Mutating a minibinder against an alphaproteobacterial globin

The target is a globin from Alphaproteobacteria: MTGELPVDPYEQSNANAGAAPYDSAKLVADFGGREGIARIAARTVDLSEADPRIADIFAAHDMVRLKRTLGEQFCFLLGAGCDYTGRDMRSAHAEMGVTKADLNALVENLQRAMGEAGVPFSSQYRLLAKLAPMSRDVVVR

The starting minibinder: LAGMSLEELIALFDREMDRPERPDPELVRRLFHAFEEYFERNPEAAGPPPASEEEDAAHPRDPRDLIRLAEFILRNLERQQ

Structure prediction before any mutation:
């Protein structure tokens, strides 16, 4: 028994994280290392589950798996040395029906989580800059 | 901001985003609107690319991503005022 539901097999690759990682010890430290990054990812999911604008998208999702893989994604992108074990961005979002407004709300929740954790603005921006191009694979349109 | 090229606007935006402190919301709003005006005047520059090409495309900044970034930042700054 685990906290996550079984998933169909897929090819794992760090490229599935959607962008190349930074190489900056300061950036990693600004986020609080691997543990701080995981807390920010989990907090983003918690805020989004409670957000009536997007709660439906999260209601049928495996929240334990989502927190883990989001934490891995941020950890990999920020250069903290994690492997990303989730699906590529298009496959991960293929049946979710994400709109631009849904993505806006998610990103606002991420920015709140980073602010609560005391991440300097320039470091918050660097993570957002990696994520913004991925919107083309996430938003159904 | 009137009369600035897209490259000049991007350089200014990048410089402001590289600071550890929250940027001035008014400056970010002006930059966001300047980007919108630029793409309104230059609609070919704003067209979405086809599926991304090879690794060489990983560093060029797509103008639509720039507007998305500025919008994310501005929305957050205005909520926290």
């Amino acid at each position: 028994m685990t906290g996550e539901l079984p998933v169909d097999p897929y090819e794992q690759s760090n490229a599935n994280a959607g962008a190349a990682p930074y190489d900056s010890a300061k950036l990693v430290a600004d986020f609080g290392g691997r543990e701080g990054i995981a807390r920010i990812a989990a907090r983003t999911v918690d805020l989004s589950e409670a957000d009536p604008r997007i709660a439906d998208i999260f209601a049928a999702h495996d929240m334990v798996r989502l927190k883990r893989t989001l934490g891995e994604q941020f950890c990999f992108l920020l250069g903290a040395g994690c492997d990303y074990t989730g699906r590529d961005m298009r496959s991960a979002h293929a049946e979710m029906g994400v709109t631009k407004a849904d993505l806006n709300a998610l990103v606002e929740n991420l920015q709140r989580a980073m602010g609560e954790a005391g991440v300097p603005f320039s470091s918050q921006y660097r993570l957002l800059a990696k994520l913004a191009p991925m919107s083309r694979d996430v938003v159904v349109r | 901001l009137a009369g600035m090229s897209l490259e000049e606007l991007i350089a200014l935006f990048d410089r402001e985003m590289d600071r550890p402190e929250r940027p001035d919301p008014e400056l970010v709003r002006r930059l966001f609107h300047a980007f919108e005006e630029y793409f309104e005047r230059n609609p070919e520059a704003a067209g979405p690319p086809p599926a991304s090409e090879e690794e060489d495309a990983a560093h060029p900044r797509d103008p639509r991503d720039l507007i998305r970034l500025a919008e994310f930042i501005l929305r957050n700054l205005e909520r926290q005022q």

Nothing here is measured in a lab; every structure and every outcome is a computer prediction.

1. The starting design is the first parent, and its first mutant is F39V/F72W. Binder F39, in helix 2, has no lasting target contact, while F72, in helix 4, rests on target V107 and A132 and makes a backbone hydrogen bond to Q111. With these mutations, predicted affinity increases, and the mutant becomes the parent. W72 keeps those contacts, reaches target L103, L128 and L131, and hydrogen-bonds to N104. The larger indole probably fills this hydrophobic patch better, although V39, still off the interface, could contribute. Elsewhere, binder D14 and P60 gain contacts, while R19, P20 and I73 lose some.

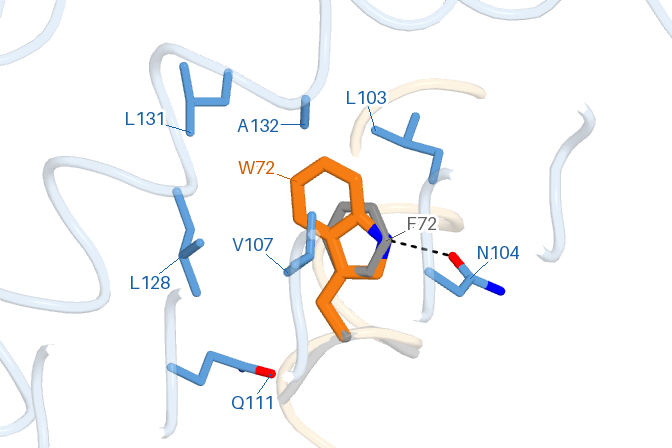
F72W among target L103, N104, V107, Q111, L128, L131 and A132, with the old side chain gray, the new one orange and target residues blue. The close-ups each come from a single predicted structure, whose polar contacts are dashed; the discussion ignores those that don't recur across predictions.

2. In A57P/R68E/N76D, binder loop residue A57 only grazes target Y22 and K130. In helix 4, R68 lies against target L103 and hydrogen-bonds to S135, and N76 touches Q111. The modelled complex is about as stable as before, so the parent stays. E68 trades arginine's contacts for a salt bridge with target K100, plausibly an even exchange, while P57 and D76 touch what their predecessors did.

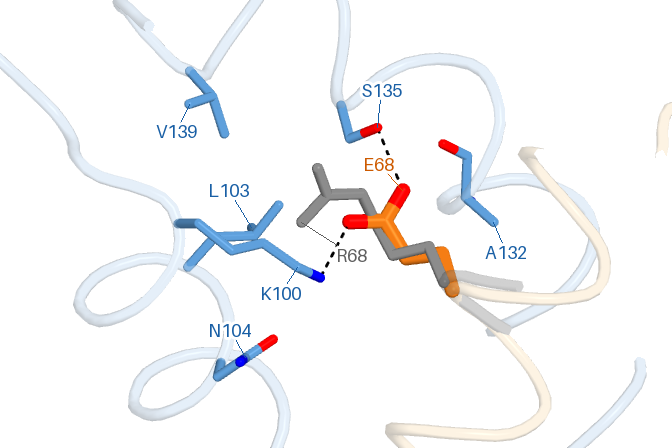
R68E with target K100, L103, N104 and S135.

3. P60T/N76T replaces a binder loop proline that sits on target A129 and P133, along with the asparagine beside target Q111. With both threonines installed, the binder is predicted to be inferior, and the parent is kept. T60 hydrogen-bonds to the backbone of target A129 but gives up the packing. T76 hydrogen-bonds to Q111, while binder R79 loses its own bond to that residue. New hydrogen bonds may not repay lost nonpolar contact, since polar groups must shed water to form them.

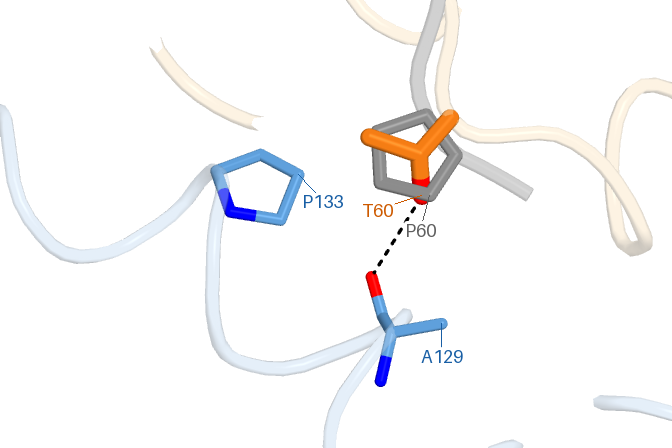
P60T beside target A129 and P133.

4. D18S/A58E/N76D alters two binder residues that meet target R126: D18 in helix 1, through a salt bridge, and loop residue A58, through a backbone hydrogen bond. Binder N76 touches target Q111. In a word, the prediction is better, and this mutant becomes the parent. S18 hydrogen-bonds to R126, E58 keeps the backbone bond, and D76 stays on Q111. Binder D14 and I73 now pack against target Y125, which may explain the gain, though no single mutation can take the credit.

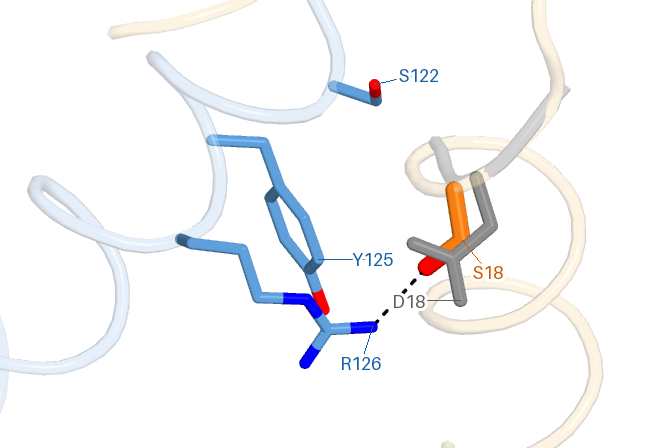
D18S near target S122, Y125 and R126.

5. M17N/P23L changes binder M17, which lies in helix 1 against target F121 and Y125, and loop residue P23, which also touches F121. Affinity is expected to fall sharply, so the parent stands. The mutant cannot be placed reliably on the target, leaving no new contacts to read. A short, polar asparagine is probably a poor cover for aromatic rings, and losing the proline may also loosen the loop.

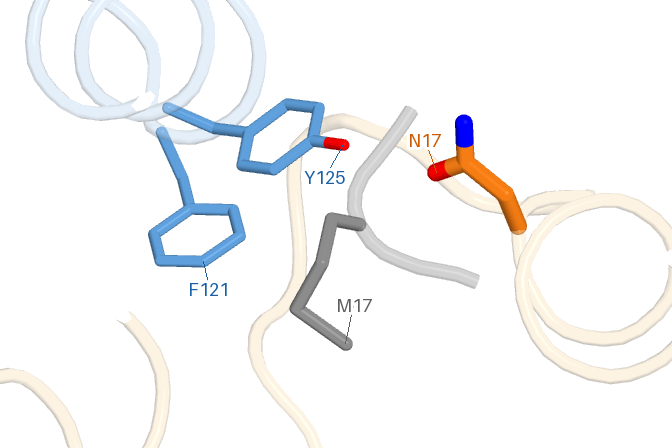
M17N with target F121 and Y125, the mutant overlaid on the parent's pose.

6. D14R/R68Q removes a helix 1 aspartate that packs against and hydrogen-bonds to target Y125 and forms a salt bridge with R126. It also removes the arginine on target L103 and S135. The pair leaves the predicted complex about as stable, and the parent remains. R14 finds no lasting partner, but binder H59 takes up contact with Y125, and Q68 hydrogen-bonds to target K100 and N104. These replacements may offset the losses.

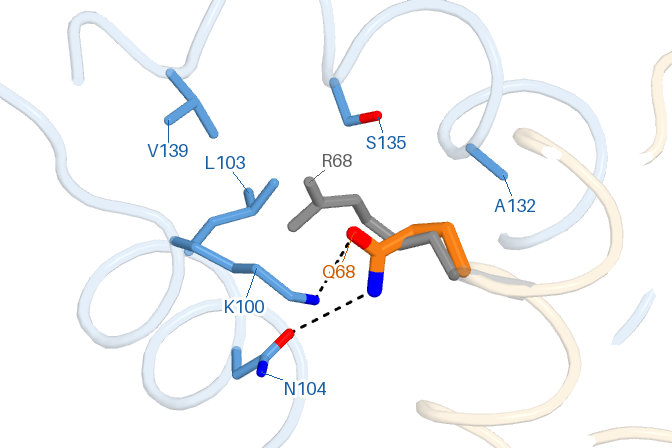
R68Q with target K100, L103, N104 and S135.

7. In A57D/P60L/R68Q, binder A57 brushes target K130, P60 covers A129 and P133, and R68 meets L103 and S135. The model rates this an equivalent binder, and the parent is unchanged. D57 makes a backbone hydrogen bond with target K130, and Q68 bonds to K100 and touches A132. L60 preserves the packing that threonine lost in mutant 3, suggesting that nonpolar contact matters more here than the proline ring itself.

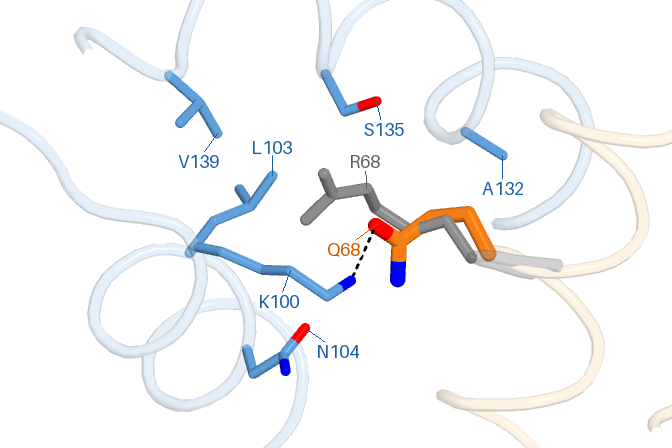
R68Q with target K100, A132 and S135.

8. R22P/A57D/P60L pairs the same changes near target K130, A129 and P133 with a mutation of binder R22, a loop residue leaning on target F121. The one-word forecast is neutral, so the parent stays. P22 still touches F121, L60 holds proline's contacts, and D57 adds target A20 to its backbone bond with K130. Position 22 seems to supply a hydrocarbon surface, with little need for the charge.

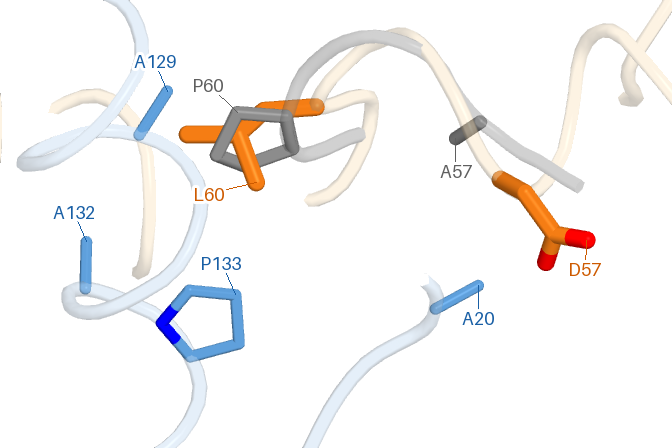
P60L and A57D with target A20, A129, A132 and P133.

9. Y38A/A57D changes a helix 2 tyrosine with no persistent target contact and the binder alanine at the edge of target K130. Predicted affinity stays about where it was, and the parent is retained. A38 remains off the interface, D57 again makes its backbone bond to K130, and binder E58 picks up target Y22. These peripheral contacts apparently add little.

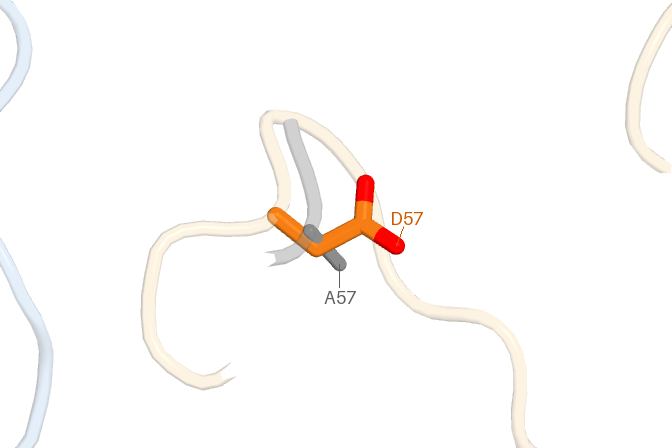
A57D, with no target residue close enough to be drawn.

10. D14W/R19N/E54L replaces binder D14, the partner of target Y125 and R126; loop residue R19, which skims target S122; and E54 in helix 3, which has no regular contact. Together they destabilize the modelled complex, and the parent is kept. W14 settles on target A129, N19 still skims S122, and L54 grazes A15, G18 and A19. Binder F13 loses Y125, M17 loses F121, and P23 moves from F121 to Y125. Since losing D14 is tolerated in mutant 6, this disturbed aromatic packing is the likelier cause, perhaps brought on by tryptophan's bulk.

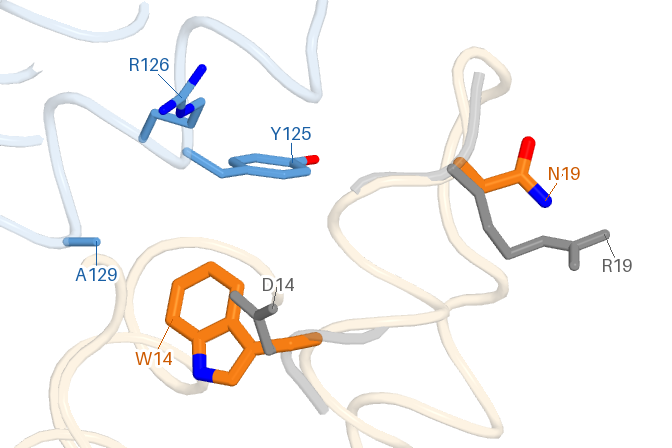
D14W and R19N with target Y125, R126 and A129.

11. D14Y/R22P/R68E revisits the binder aspartate at target Y125 and R126, the arginine on F121, and the arginine on L103 and S135. With these installed, the binder is expected to be equivalent, and the parent carries on. Y14 lies against target Y125, although binder I73 loses it. P22 keeps F121, and E68 pairs with K100 and hydrogen-bonds to S135. Position 68 appears to accept either charge because it has several polar partners within reach.

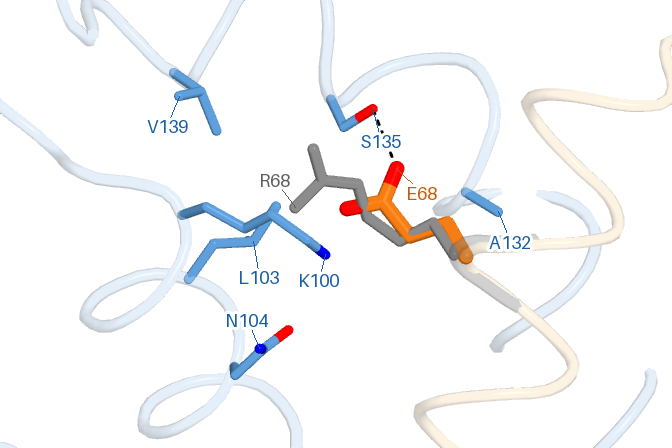
R68E with target K100, L103 and S135.

12. In F13P/R22K/R79Q, binder F13 in helix 1 rests on target Y125, and R22 on F121. R79 in helix 4 forms a salt bridge with target E108 and a hydrogen bond with Q111, close to the like-charged R112. In short, the prediction is much worse, and the parent stays. No trustworthy pose emerges. Proline removes an aromatic ring and may break helix 1, while glutamine cannot make the salt bridge, so either could be responsible.

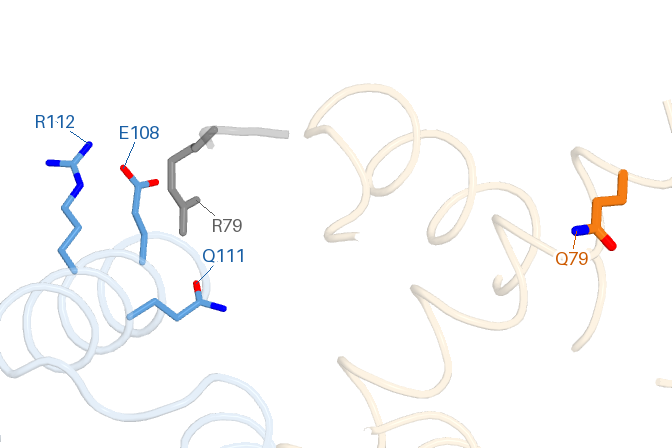
R79Q with target E108, Q111 and R112, the mutant overlaid on the parent's pose.

13. E55R/L69F/D76E changes binder E55 in helix 3, which has no sustained contact; L69 in helix 4, seated on target Y125, L128 and A129; and D76, beside Q111. Computed affinity drops steeply, so the parent remains. Yet F69 keeps leucine's contacts and adds target A132, R55 reaches A19 and A20, and E76 stays on Q111. Binder D14 loses its packing on Y125, and R79 its bond to Q111. The contacts hardly explain so large a fall, though phenylalanine may crowd the middle of the interface.

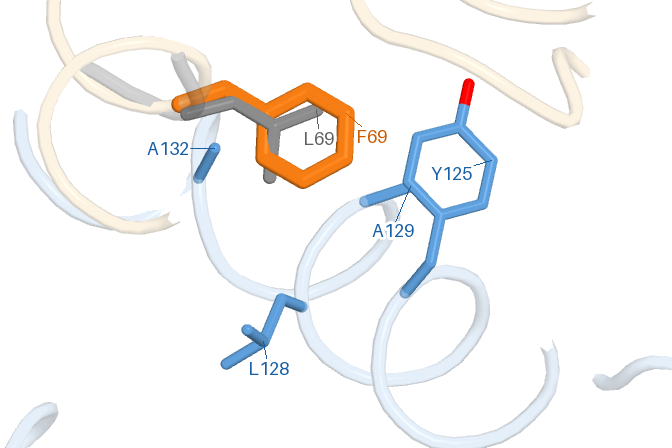
L69F with target Y125, L128, A129 and A132.

14. F13Q/E55L replaces the binder phenylalanine on target Y125 and the helix 3 glutamate that has no fixed partner. The pair is predicted to destabilize the complex greatly, and the parent is retained. Q13 makes no lasting contact, binder D14 lets go of Y125, and R68 loses its bond to target S135. L55 now touches target A129, suggesting that the binder has shifted. Together with mutant 12, this points to F13 as an anchor, though neither mutant isolates it.

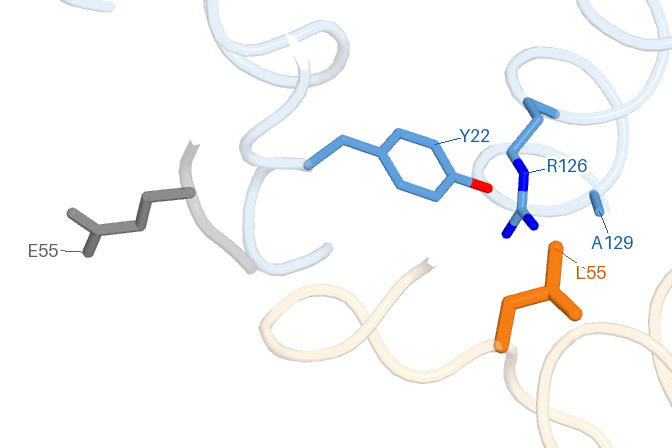
E55L with target Y22, R126 and A129, the parent overlaid on the mutant's pose.

15. In R19T/R75L/D76Q, binder R19 grazes target S122 and D76 touches Q111. R75, in helix 4, forms a salt bridge with target E108 while lying near the like-charged R53. The model expects an inferior binder, so the parent stands. T19 still grazes S122, and Q76 hydrogen-bonds to target Q111 and Q124 and touches F121. L75, however, only brushes N104, and binder D14 loses its packing on Y125. The lost salt bridge may outweigh the new hydrogen bonds.

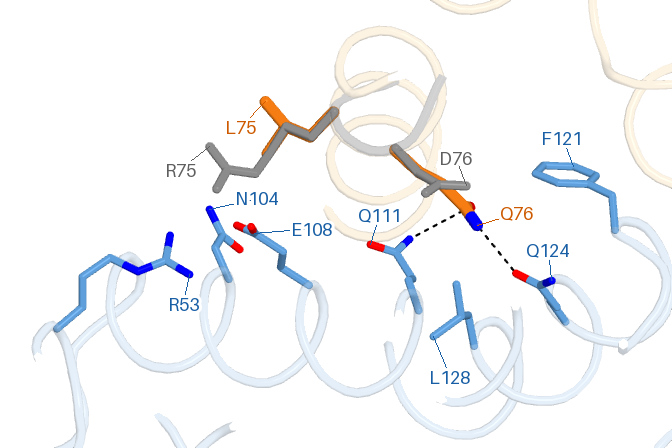
D76Q and R75L with target R53, N104, E108, Q111, F121 and Q124.

16. P23L/R75P/D76R changes the binder proline on target F121, the arginine paired with E108, and the aspartate on Q111. Summed up, the forecast is far worse, and the parent is kept. L23 still touches F121, and R76 reaches target Q111, Q124 and F121. P75 makes no lasting contact, while binder D14 loses Y125 and P60 loses P133. Besides removing the salt bridge, proline probably distorts helix 4, which carries much of the interface.

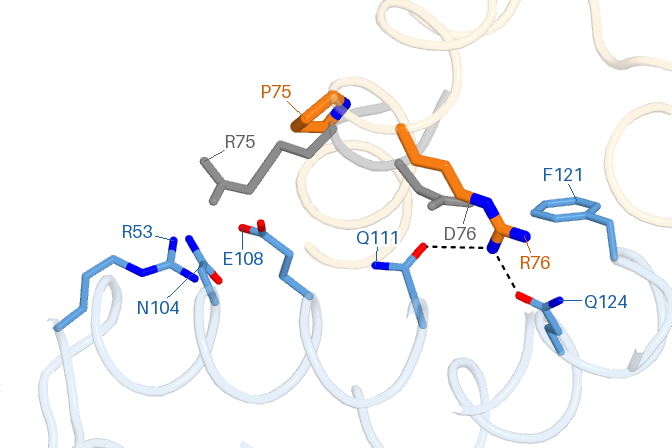
D76R and R75P with target R53, E108, Q111, F121 and Q124.

The best design is mutant 4, which carries D18S/F39V/A58E/F72W/N76D and is predicted to bind far better than the starting design, with a confidently modelled interface: LAGMSLEELIALFDREMSRPERPDPELVRRLFHAFEEYVERNPEAAGPPPASEEEDAEHPRDPRDLIRLAEWILRDLERQQ

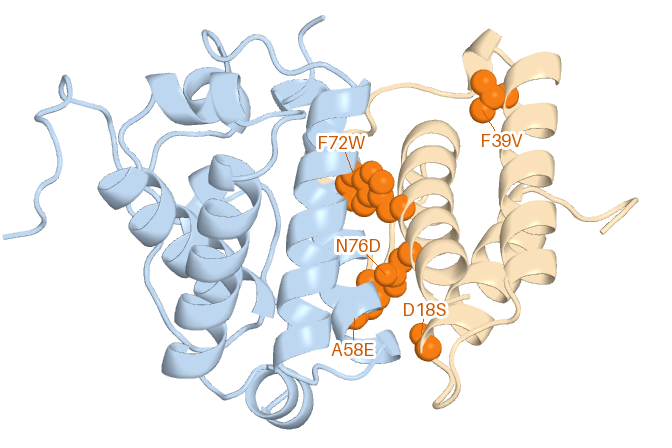
The whole final complex, with the target pale blue, the binder pale orange and side chains that differ from the start as orange spheres.

The predictions favor a binder that covers this globin's hydrophobic surface closely. That means tryptophan at binder position 72 for the patch around target L103, V107, L128, L131 and A132, and leucine at 69 against Y125, L128 and A129. Binder F13, M17, P23 and I73 supply nonpolar cover for target F121 and Y125, and proline or leucine at 60 does the same for A129 and P133.

Around this core, the favored design sets binder R75 and R79 against target E108, D62 and D65 against R136, and E71 against K100, although those acidic positions are never varied. Binder S18 and the backbone of E58 hydrogen-bond to target R126. Positions 22, 57 and 68 look permissive, and 14 accepts some replacements.

Since the mutations always come in groups, the cautions are inferences. The predictions argue against polar residues at 13, 17 and 60, proline within helices 1 and 4, extra bulk at 69, and giving up the arginines facing target E108. Extra contacts at the rim do not appear to make up for disturbing the core.